Designing a minibinder against a cyanobacterial DUF1232 protein

The target is a DUF1232 domain-containing protein from Cyanophyceae.

Target sequence: MQLNLLVLPEGLDRTLTDALTLCAQQSDPIDLTYLDDRIQAHLQRARFAAQTNPMVNVALVEAIAATYTHLLSRWSTLTDLATPWLKGAMLYFVETDDDDPDFDSPIGFEDDVEVLNACLRMAGLEELCLSPEDFD

Starting binder sequence: GELFERLIESLIRLRRAARTRRIRRVLERQIRLLRKSDSDEEKYEIVEQFLDFFLKSELYEKYRNSKRGKELLRLMREILEERRRRRRRQ

Backbone model:
């Protein structure tokens, strides 16, 4: 599936749009089993970090991972427009390296939620969008 | 104790003044985390981790010279000194 750079996910600032676009551009050769394995490994790292850092929002990262796992289980139903962006969002989540590292900030996974939600809206799946406040 | 409540009040005052959503979310999450913690030792750990984050963050850069930012930093340091004094006394 080729990425359509003329139609971008909406509602992201320029920094997040650029980061997501780079991930989406790299997504075509990456298979879904690899992504699922990386998502589970990232979740396990967050759970391990939470054993010593009470600021890690495990409930939020679990919700993000569950949402991606759900999307993977129904991948064939997703539009060709959205699938390169959703792959990019998964890559962004598992390789996230921002100014506030996910494990060191009280809101460390909230950029991941913004990226996920933008791609869900593009896919017509707004009902799956997360609100970080629900996981405080 | 009393110091944790004063810290929460300081966070609320800074949240009220904050103009960006990101800063408000940091402060709100921190307030909720402190309020839901049941043990002083967990609260001390939360404060220690937040102080480390704060000193590296845009929050510190923006508010380091303000009355509210100075108060917040002072309270966090006082809380962690209280923990050190308790451990030495025991």
């Amino acid at each position: 599936m080729q990425l359509n750079l003329l139609v971008l996910p909406e509602g992201l600032d320029r920094t997040l749009t650029d980061a997501l676009t780079l991930c989406a551009q790299q997504s075509d050769p990456i298979d879904l089993t690899y992504l699922d394995d990386r998502i589970q490994a990232h979740l396990q790292r967050a759970r391990f970090a939470a054993q010593t850092n009470p600021m890690v929002n495990v409930a939020l990262v679990e919700a993000i991972a569950a949402t991606y796992t759900h999307l993977l289980s129904r991948w064939s139903t997703l539009t060709d427009l959205a699938t390169p962006w959703l792959k990019g969002a998964m890559l962004y989540f598992v390789e996230t390296d921002d100014d506030d590292p996910d494990f060191d900030s009280p809101i460390g996974f909230e950029d991941d939620v913004e990226v996920l939600n933008a791609c869900l809206r593009m896919a017509g799946l707004e009902e799956l969008c997360l609100s970080p406040e629900d996981f405080d | 104790g009393e110091l944790f409540e004063r810290l929460i009040e300081s966070l609320i005052r800074l949240r009220r003044a904050a103009r960006t959503r990101r800063i408000r979310r940091v402060l709100e999450r921190q307030i909720r985390l402190l309020r839901k913690s049941d043990s002083d030792e967990e609260k001390y750990e939360i404060v220690e981790q937040f102080l480390d984050f704060f000193l590296k963050s845009e929050l510190y850069e923006k508010y380091r010279n303000s009355k509210r930012g100075k108060e917040l930093l002072r309270l966090m340091r006082e809380i962690l000194e209280e923990r050190r004094r308790r451990r030495r006394r025991q």

All structures and mutational effects here come from computation, and none has been measured experimentally.

Round 1 makes R21K and R25D in the starting design, our first parent. Binder Arg21 forms a salt bridge with target Glu133, while binder Arg25 rests against that glutamate and pairs with target Glu110 and Asp136. The thing to know about these mutations is that they greatly weaken the predicted interaction. No reliable binding pose emerges, so the parent stays. An aspartate facing acidic residues is probably repelled, although the lysine may also contribute.

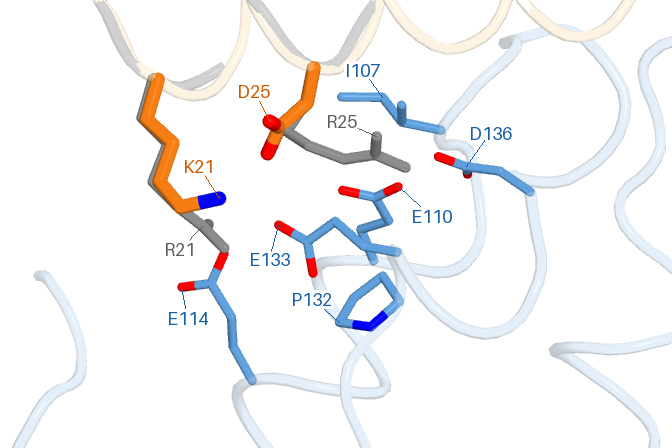
R25D and R21K laid onto the parent's pose, with old side chains in gray, new ones in orange, and target residues including Glu110, Glu133 and Asp136 in blue. Here and below, any dashes link polar atoms that lie close in one sampled model; the text goes by what most predictions agree on, which may be fewer bonds.

Round 2 makes Q49R and Y63F. Binder Gln49 lies against target Asn53 and Met55, while Tyr63, on binder helix 4, has no lasting contact. For this variant, the interface is predicted to bind better, and it becomes the parent. Arg49 keeps the packing and adds hydrogen bonds to target Asn53 and the Thr52 backbone, although binder Arg29 loses its backbone bonds to the target. The new bonds plausibly explain the gain, but Y63F is not tested separately.

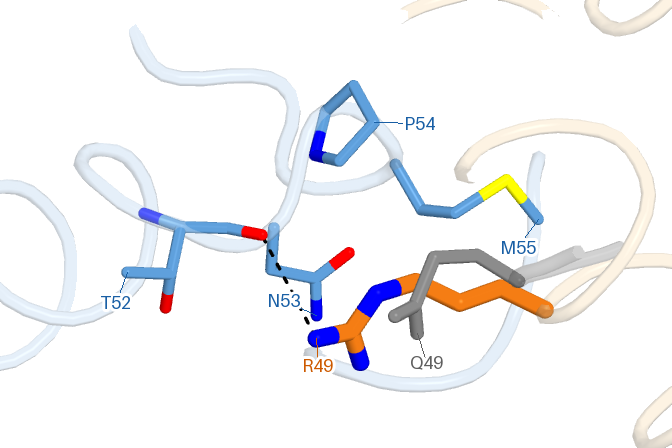
Q49R beside target Thr52, Asn53, Pro54 and Met55.

Round 3 makes V26I and Q30I on helix 2. Binder Val26 touches target Ile107, and binder Gln30 only grazes target Met55 and Pro106. In this variant, the modelled interaction is strengthened, and both mutations carry forward. Ile26 reaches Pro106 as well as Ile107, and Ile30 settles against Met55 and Pro106. Binder Arg29 regains its bond to the Pro106 backbone but leaves target Asp136. The isoleucines probably cover these nonpolar loop residues more fully.

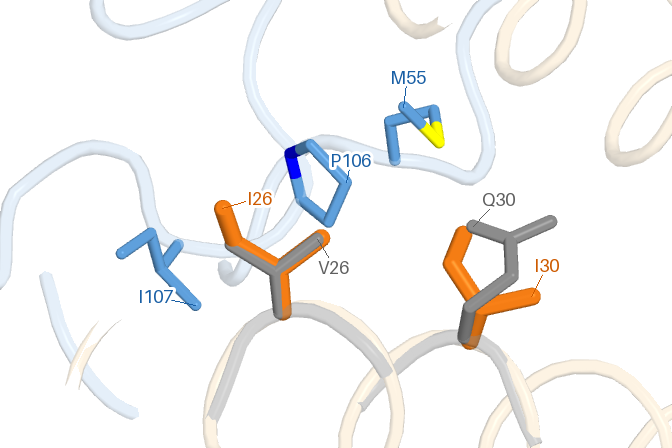
V26I and Q30I with target Met55, Pro106 and Ile107.

Round 4 makes E42A and F50Q on helix 3. Binder Glu42 brushes target Pro54, and binder Phe50 rests on target Pro106. This pair sharply weakens the predicted interaction and is dropped. Ala42 has no steady contact, Gln50 touches target Met55 and Pro106, and binder Arg29 loses its bond to the Pro106 backbone. A polar amide may be a poor substitute for a ring on this hydrophobic surface, even when it stays in contact.

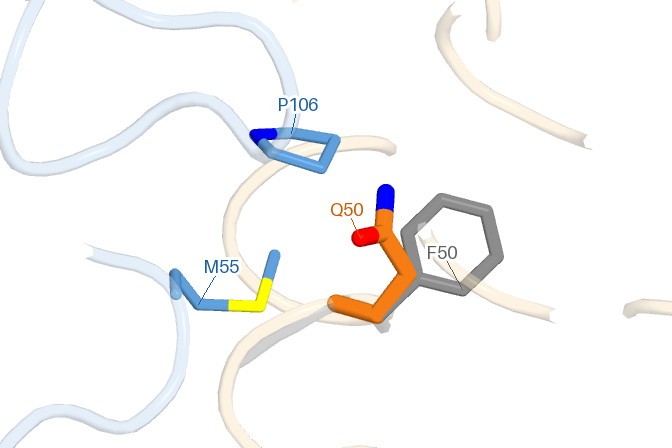
F50Q with target Met55 and Pro106.

Round 5 makes R25Q and F53Y. Binder Arg25 bridges target Glu110 and Asp136, and binder Phe53 covers target Ser105 and Pro106. For this variant, the interface is expected to bind far worse, so the parent stands. Tyr53 keeps the ring's contacts, but Gln25 touches only target Ile107, and binder Arg21 loses its salt bridge. Removing positive charge from the acidic patch is the likelier cause, and a new bridge from binder Arg29 to Asp136 does not compensate.

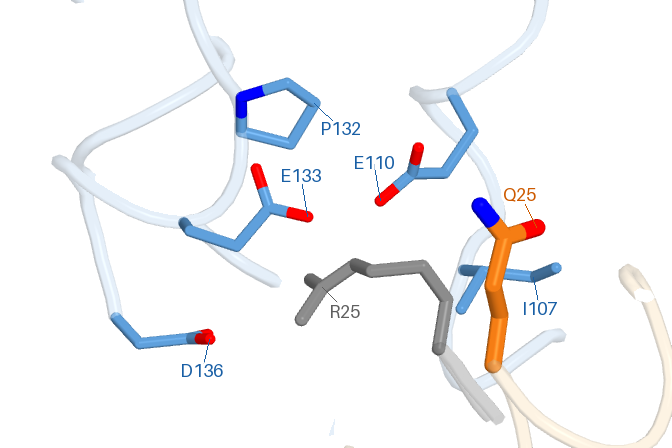
R25Q near target Ile107, Glu110, Glu133 and Asp136.

Round 6 makes E28Q and R49N. Binder Glu28 sits near the like charge of target Asp136, while binder Arg49 bonds to the target's Thr52 backbone and touches Asn53 and Met55. In this variant, the computed interaction is strengthened, giving a new parent. Asn49 preserves those contacts with a shorter side chain, and Gln28 has no stable partner. Binder Arg29 and Phe50 gain contacts with Met55, as does binder Lys36 with Asp136. Relief of charge repulsion is a reasonable explanation, though either mutation could be responsible.

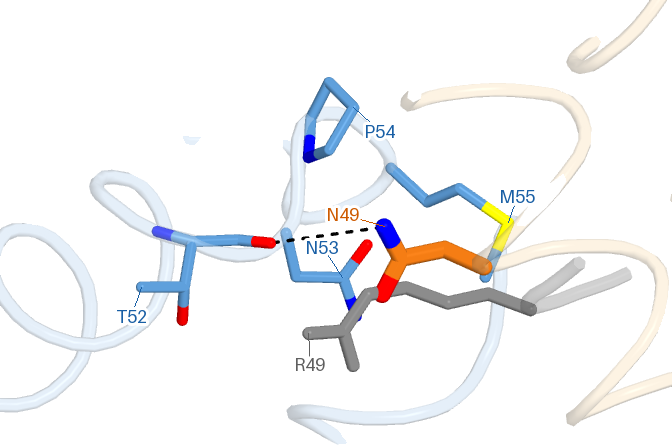
R49N beside target Thr52, Asn53, Pro54 and Met55.

Round 7 makes I30L and L33F. Both binder residues lean on target Met55, and Ile30 also meets target Pro106. The thing to know about this pair is that it greatly weakens the predicted interaction, and it is not kept. Leu30 scarcely reaches Met55 and loses Pro106, while Phe33 spreads over target Pro54 and Met55. Binder Asn49 also loses Met55. Shape seems to matter here, since both replacements are still hydrophobic.

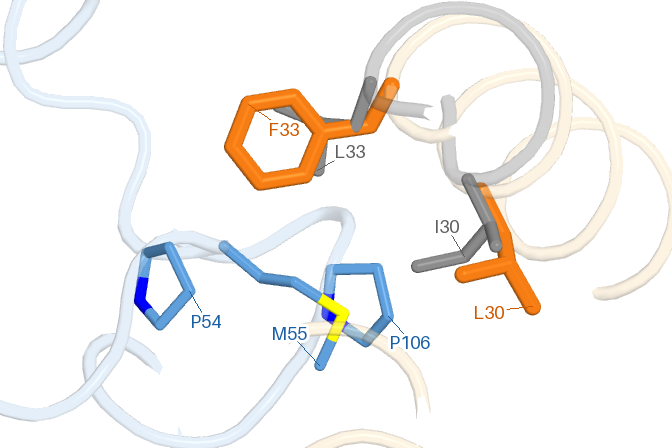
L33F and I30L with target Pro54, Met55 and Pro106.

Round 8 makes R22Y and I26Y. Binder Arg22 skims target Ile107, and binder Ile26 sits against target Pro106 and Ile107. For this variant, the modelled interface binds much worse, and the parent remains. Each tyrosine touches the same residues as its predecessor, so the contacts do not explain the loss. The ring may simply be too bulky for position 26.

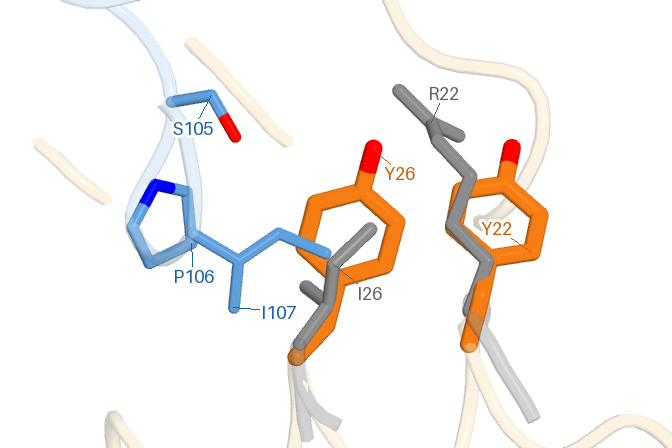
I26Y and R22Y with target Ser105, Pro106 and Ile107.

Round 9 makes I26V and E45V. Binder Ile26 contacts target Pro106 and Ile107, and binder Glu45 lies against target Pro54. In this variant, the predicted interaction is essentially preserved, and the parent is retained. Val26 gives up Pro106, while Val45 still meets Pro54. Position 45 apparently needs no charge. The result also hints that Q30I mattered more than V26I in round 3, unless the present mutations offset each other.

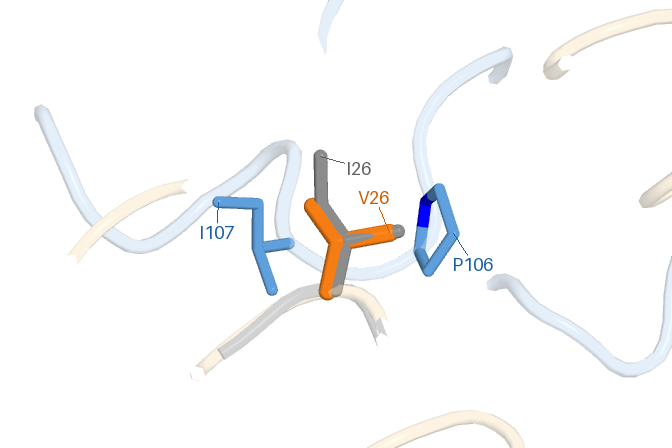
I26V with target Pro106 and Ile107.

Round 10 makes R25L and I26G. Binder Arg25 pairs with target Glu110 and Asp136, and its neighbour Ile26 covers target Pro106 and Ile107. These mutations severely weaken the computed interaction and are discarded. The variant cannot be placed on the target with confidence. Leucine cannot form salt bridges, and glycine offers no side chain and tends to destabilize helices, so both may contribute.

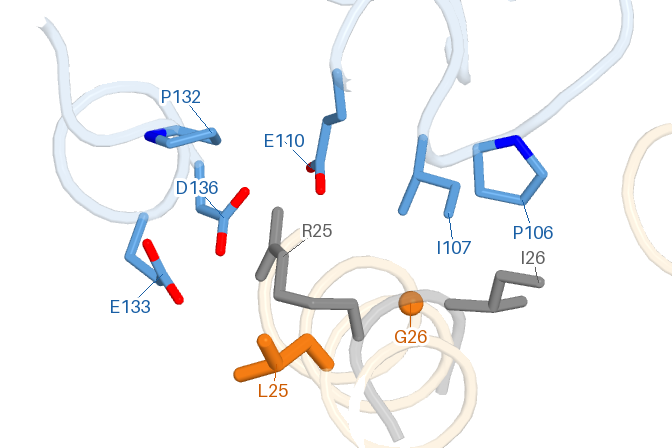
R25L and I26G laid onto the parent's pose, near target Pro106, Ile107, Glu110 and Asp136.

Round 11 makes L33I and N49V. Binder Leu33 touches target Met55, while binder Asn49 bonds to the target's Thr52 backbone and lies along Asn53 and Met55. For this variant, the interface is predicted to bind far worse, so neither is kept. Both new residues touch Met55, and Val49 reaches target Pro54, but the Thr52 bond is gone, as is the salt bridge from binder Arg32 to target Asp136. Valine's lack of a side-chain hydrogen bond donor is one likely cost.

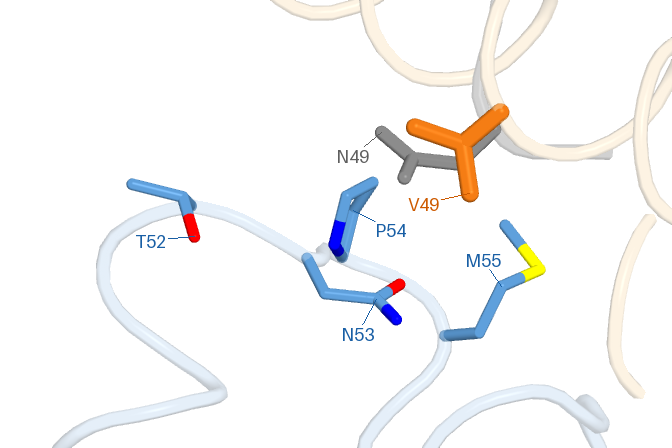
N49V beside target Thr52, Asn53, Pro54 and Met55.

Round 12 makes R32K and N49H. Binder Arg32 pairs with target Asp136, and binder Asn49 holds the target's Thr52 backbone. In this variant, the modelled interaction is about the same, and the parent stays. Lys32 keeps the salt bridge, and His49 keeps the hydrogen bond while also touching target Pro54. Each replacement seems to supply the same chemistry as the residue before it.

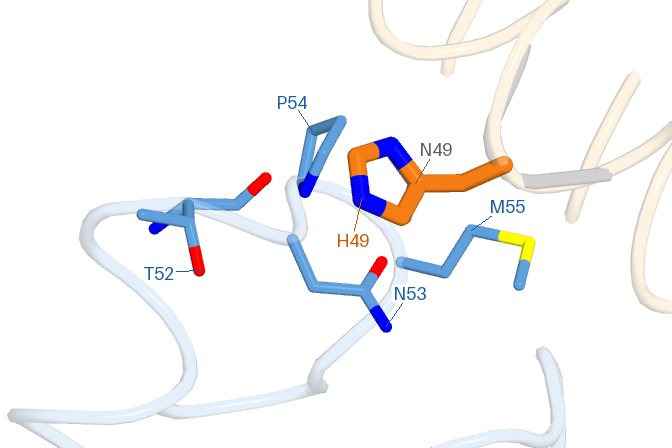
N49H beside target Thr52, Asn53, Pro54 and Met55.

Round 13 makes N49R and F53L. Binder Asn49 engages target Thr52, Asn53 and Met55, and binder Phe53 lies over target Ser105 and Pro106. The thing to know about this pair is that it weakens the predicted interaction, so it is set aside. Arg49 bonds to Thr52 and Asn53, but Leu53 reaches only Pro106, and binder Phe50 loses Met55 and Pro106. Since arginine was accommodated in round 2, lost aromatic packing is the likelier cause, though undoing R49N may also count.

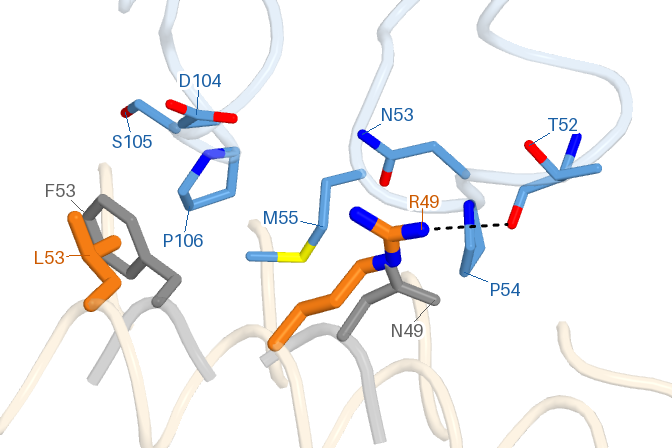
N49R and F53L with target Thr52, Asn53, Met55, Ser105 and Pro106.

Round 14 makes E45D and I46K, at two binder positions that rest on target Pro54. For this variant, the computed interface binds much worse, and the parent is unchanged. Neither new residue holds a contact. Binder Leu33 leaves target Met55, and binder Arg25 trades target Asp136 for Asp111, suggesting a shifted pose. A lysine charge beside the nonpolar proline, perhaps with the shorter reach of aspartate, may drive that shift.

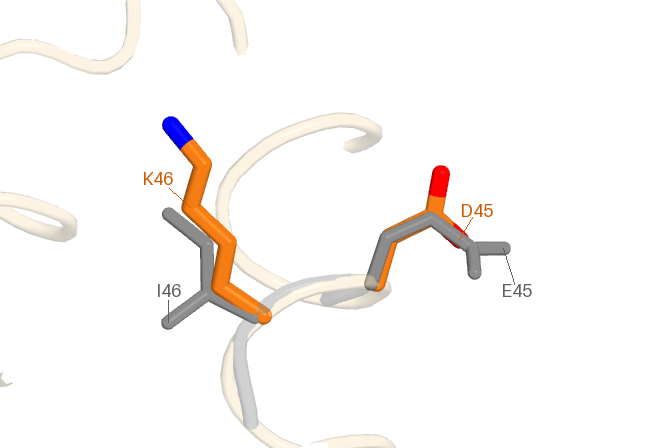
E45D and I46K, with the parent laid onto the variant's pose and no target residue near enough to draw.

Round 15 makes R32K and F53N. Binder Arg32 bridges to target Asp136, and binder Phe53 covers target Ser105 and Pro106. In this variant, the predicted interaction is greatly weakened, and the parent stands. Lys32 touches Asp136 without a salt bridge, while the binder's new Asn53 exchanges the ring's packing for a bond to the target's Asp104 backbone. R32K was tolerated in round 12, which points toward loss of the ring.

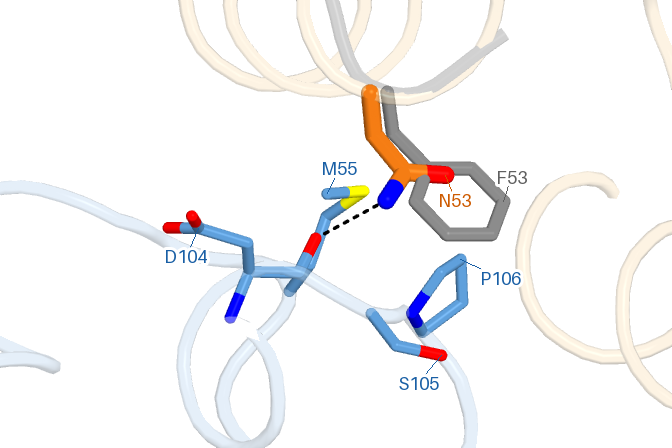
F53N with target Met55, Asp104, Ser105 and Pro106.

Round 16 makes R29S and F50Y. Binder Arg29 bonds to the backbones of target Met55 and Pro106 and touches target Asn57, while binder Phe50 presses against Met55 and Pro106. This pair drastically weakens the modelled interaction and is dropped. No trustworthy pose is found. Serine is probably too short to span the two target loops, and the tyrosine hydroxyl may be unwelcome on a nonpolar surface, but the effects cannot be separated.

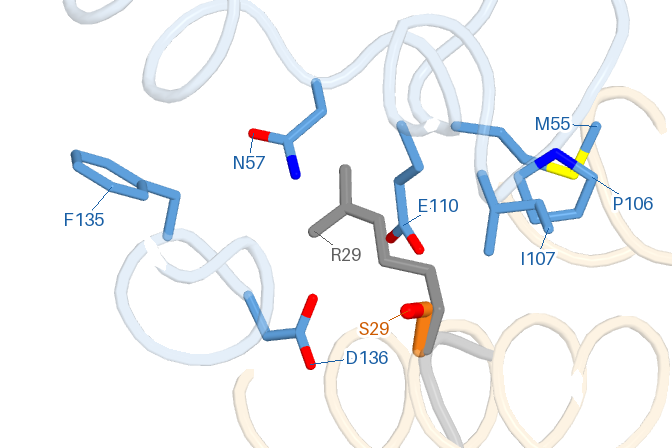
R29S laid onto the parent's pose, near target Met55, Asn57, Pro106 and Asp136.

Round 17 makes E45N and I46T, replacing the binder glutamate and isoleucine that touch target Pro54. For this variant, the interface is expected to bind about equally well, and the parent stays. Asn45 keeps the contact and Thr46 nearly loses it, while binder Leu33 and Glu42 close in on the proline. These neighbours may compensate, making small uncharged residues tolerable here.

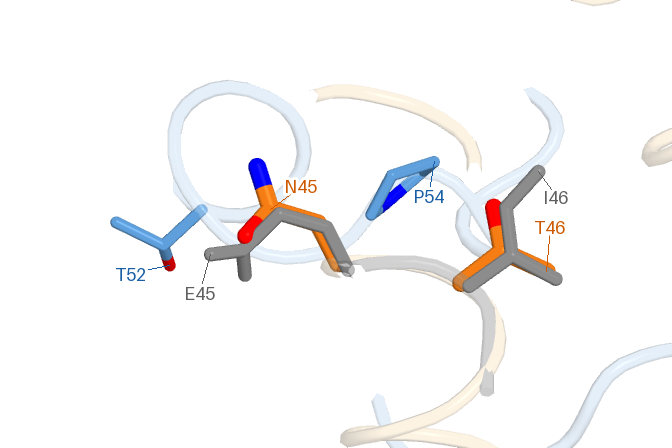
E45N and I46T with target Thr52 and Pro54.

Round 18 makes R21M and R22S. In this parent, binder Arg21 only grazes target Glu114, and binder Arg22 brushes target Ile107. In the variant, the predicted interaction is weakened, and the mutations are not kept. Met21 has no steady partner, Ser22 still skims Ile107, and binder Lys36 loses its packing against target Asp136. These contacts explain little, but the arginines may attract the acidic target from a distance.

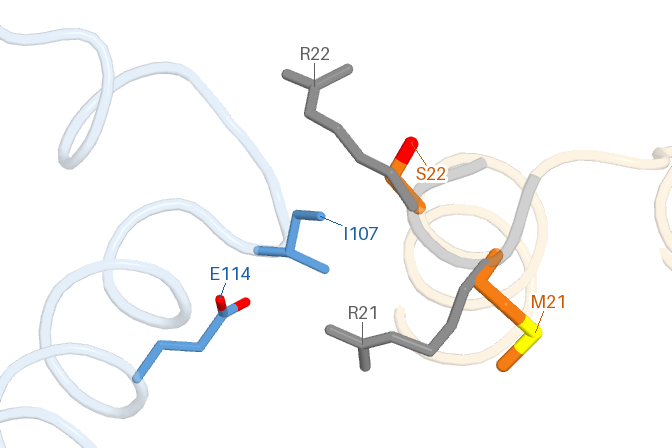
R22S and R21M with target Ile107 and Glu114.

The best design is the parent from round 6, which is predicted to bind far better than the start, with a confidently modelled interface. It carries V26I, E28Q, Q30I, Q49N and Y63F.

Final binder sequence: GELFERLIESLIRLRRAARTRRIRRILQRIIRLLRKSDSDEEKYEIVENFLDFFLKSELYEKFRNSKRGKELLRLMREILEERRRRRRRQ

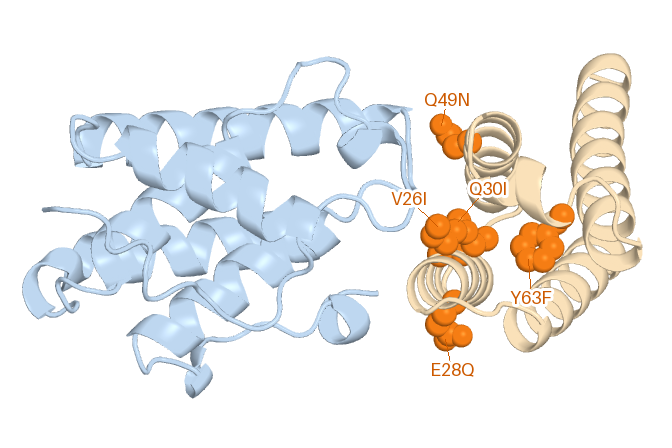
The final complex, with the target in pale blue, the binder in pale orange, and side chains that differ from the start as orange spheres.

The predictions favor a binder whose helices 2 and 3 combine positive charge with closely fitted hydrophobic packing, although paired mutations leave each residue's role an inference. Toward the target's acidic Glu110, Glu133 and Asp136, they favor binder Arg25, supported by Lys36, arginine or lysine at 32, and probably a neutral residue at 28. Binder Arg21 and Arg22 appear worth keeping, as does Arg29, which links the backbones of two target loops.

Over target Met55, Pro106 and Ile107, they favor isoleucine or valine at binder position 26, along with Ile30, Leu33, Phe50 and Phe53. Binder position 49 suits a hydrogen bond donor for the target's Thr52 backbone, such as asparagine or histidine, while 45 and 46 accept some uncharged replacements. The changes to avoid, by these predictions, are removing the arginines at 25 or 29, tyrosine or glycine at 26, reshaping the side chains at 30 and 33, aspartate at 45 together with lysine at 46, valine at 49, and smaller or more polar residues in place of the phenylalanines at 50 and 53.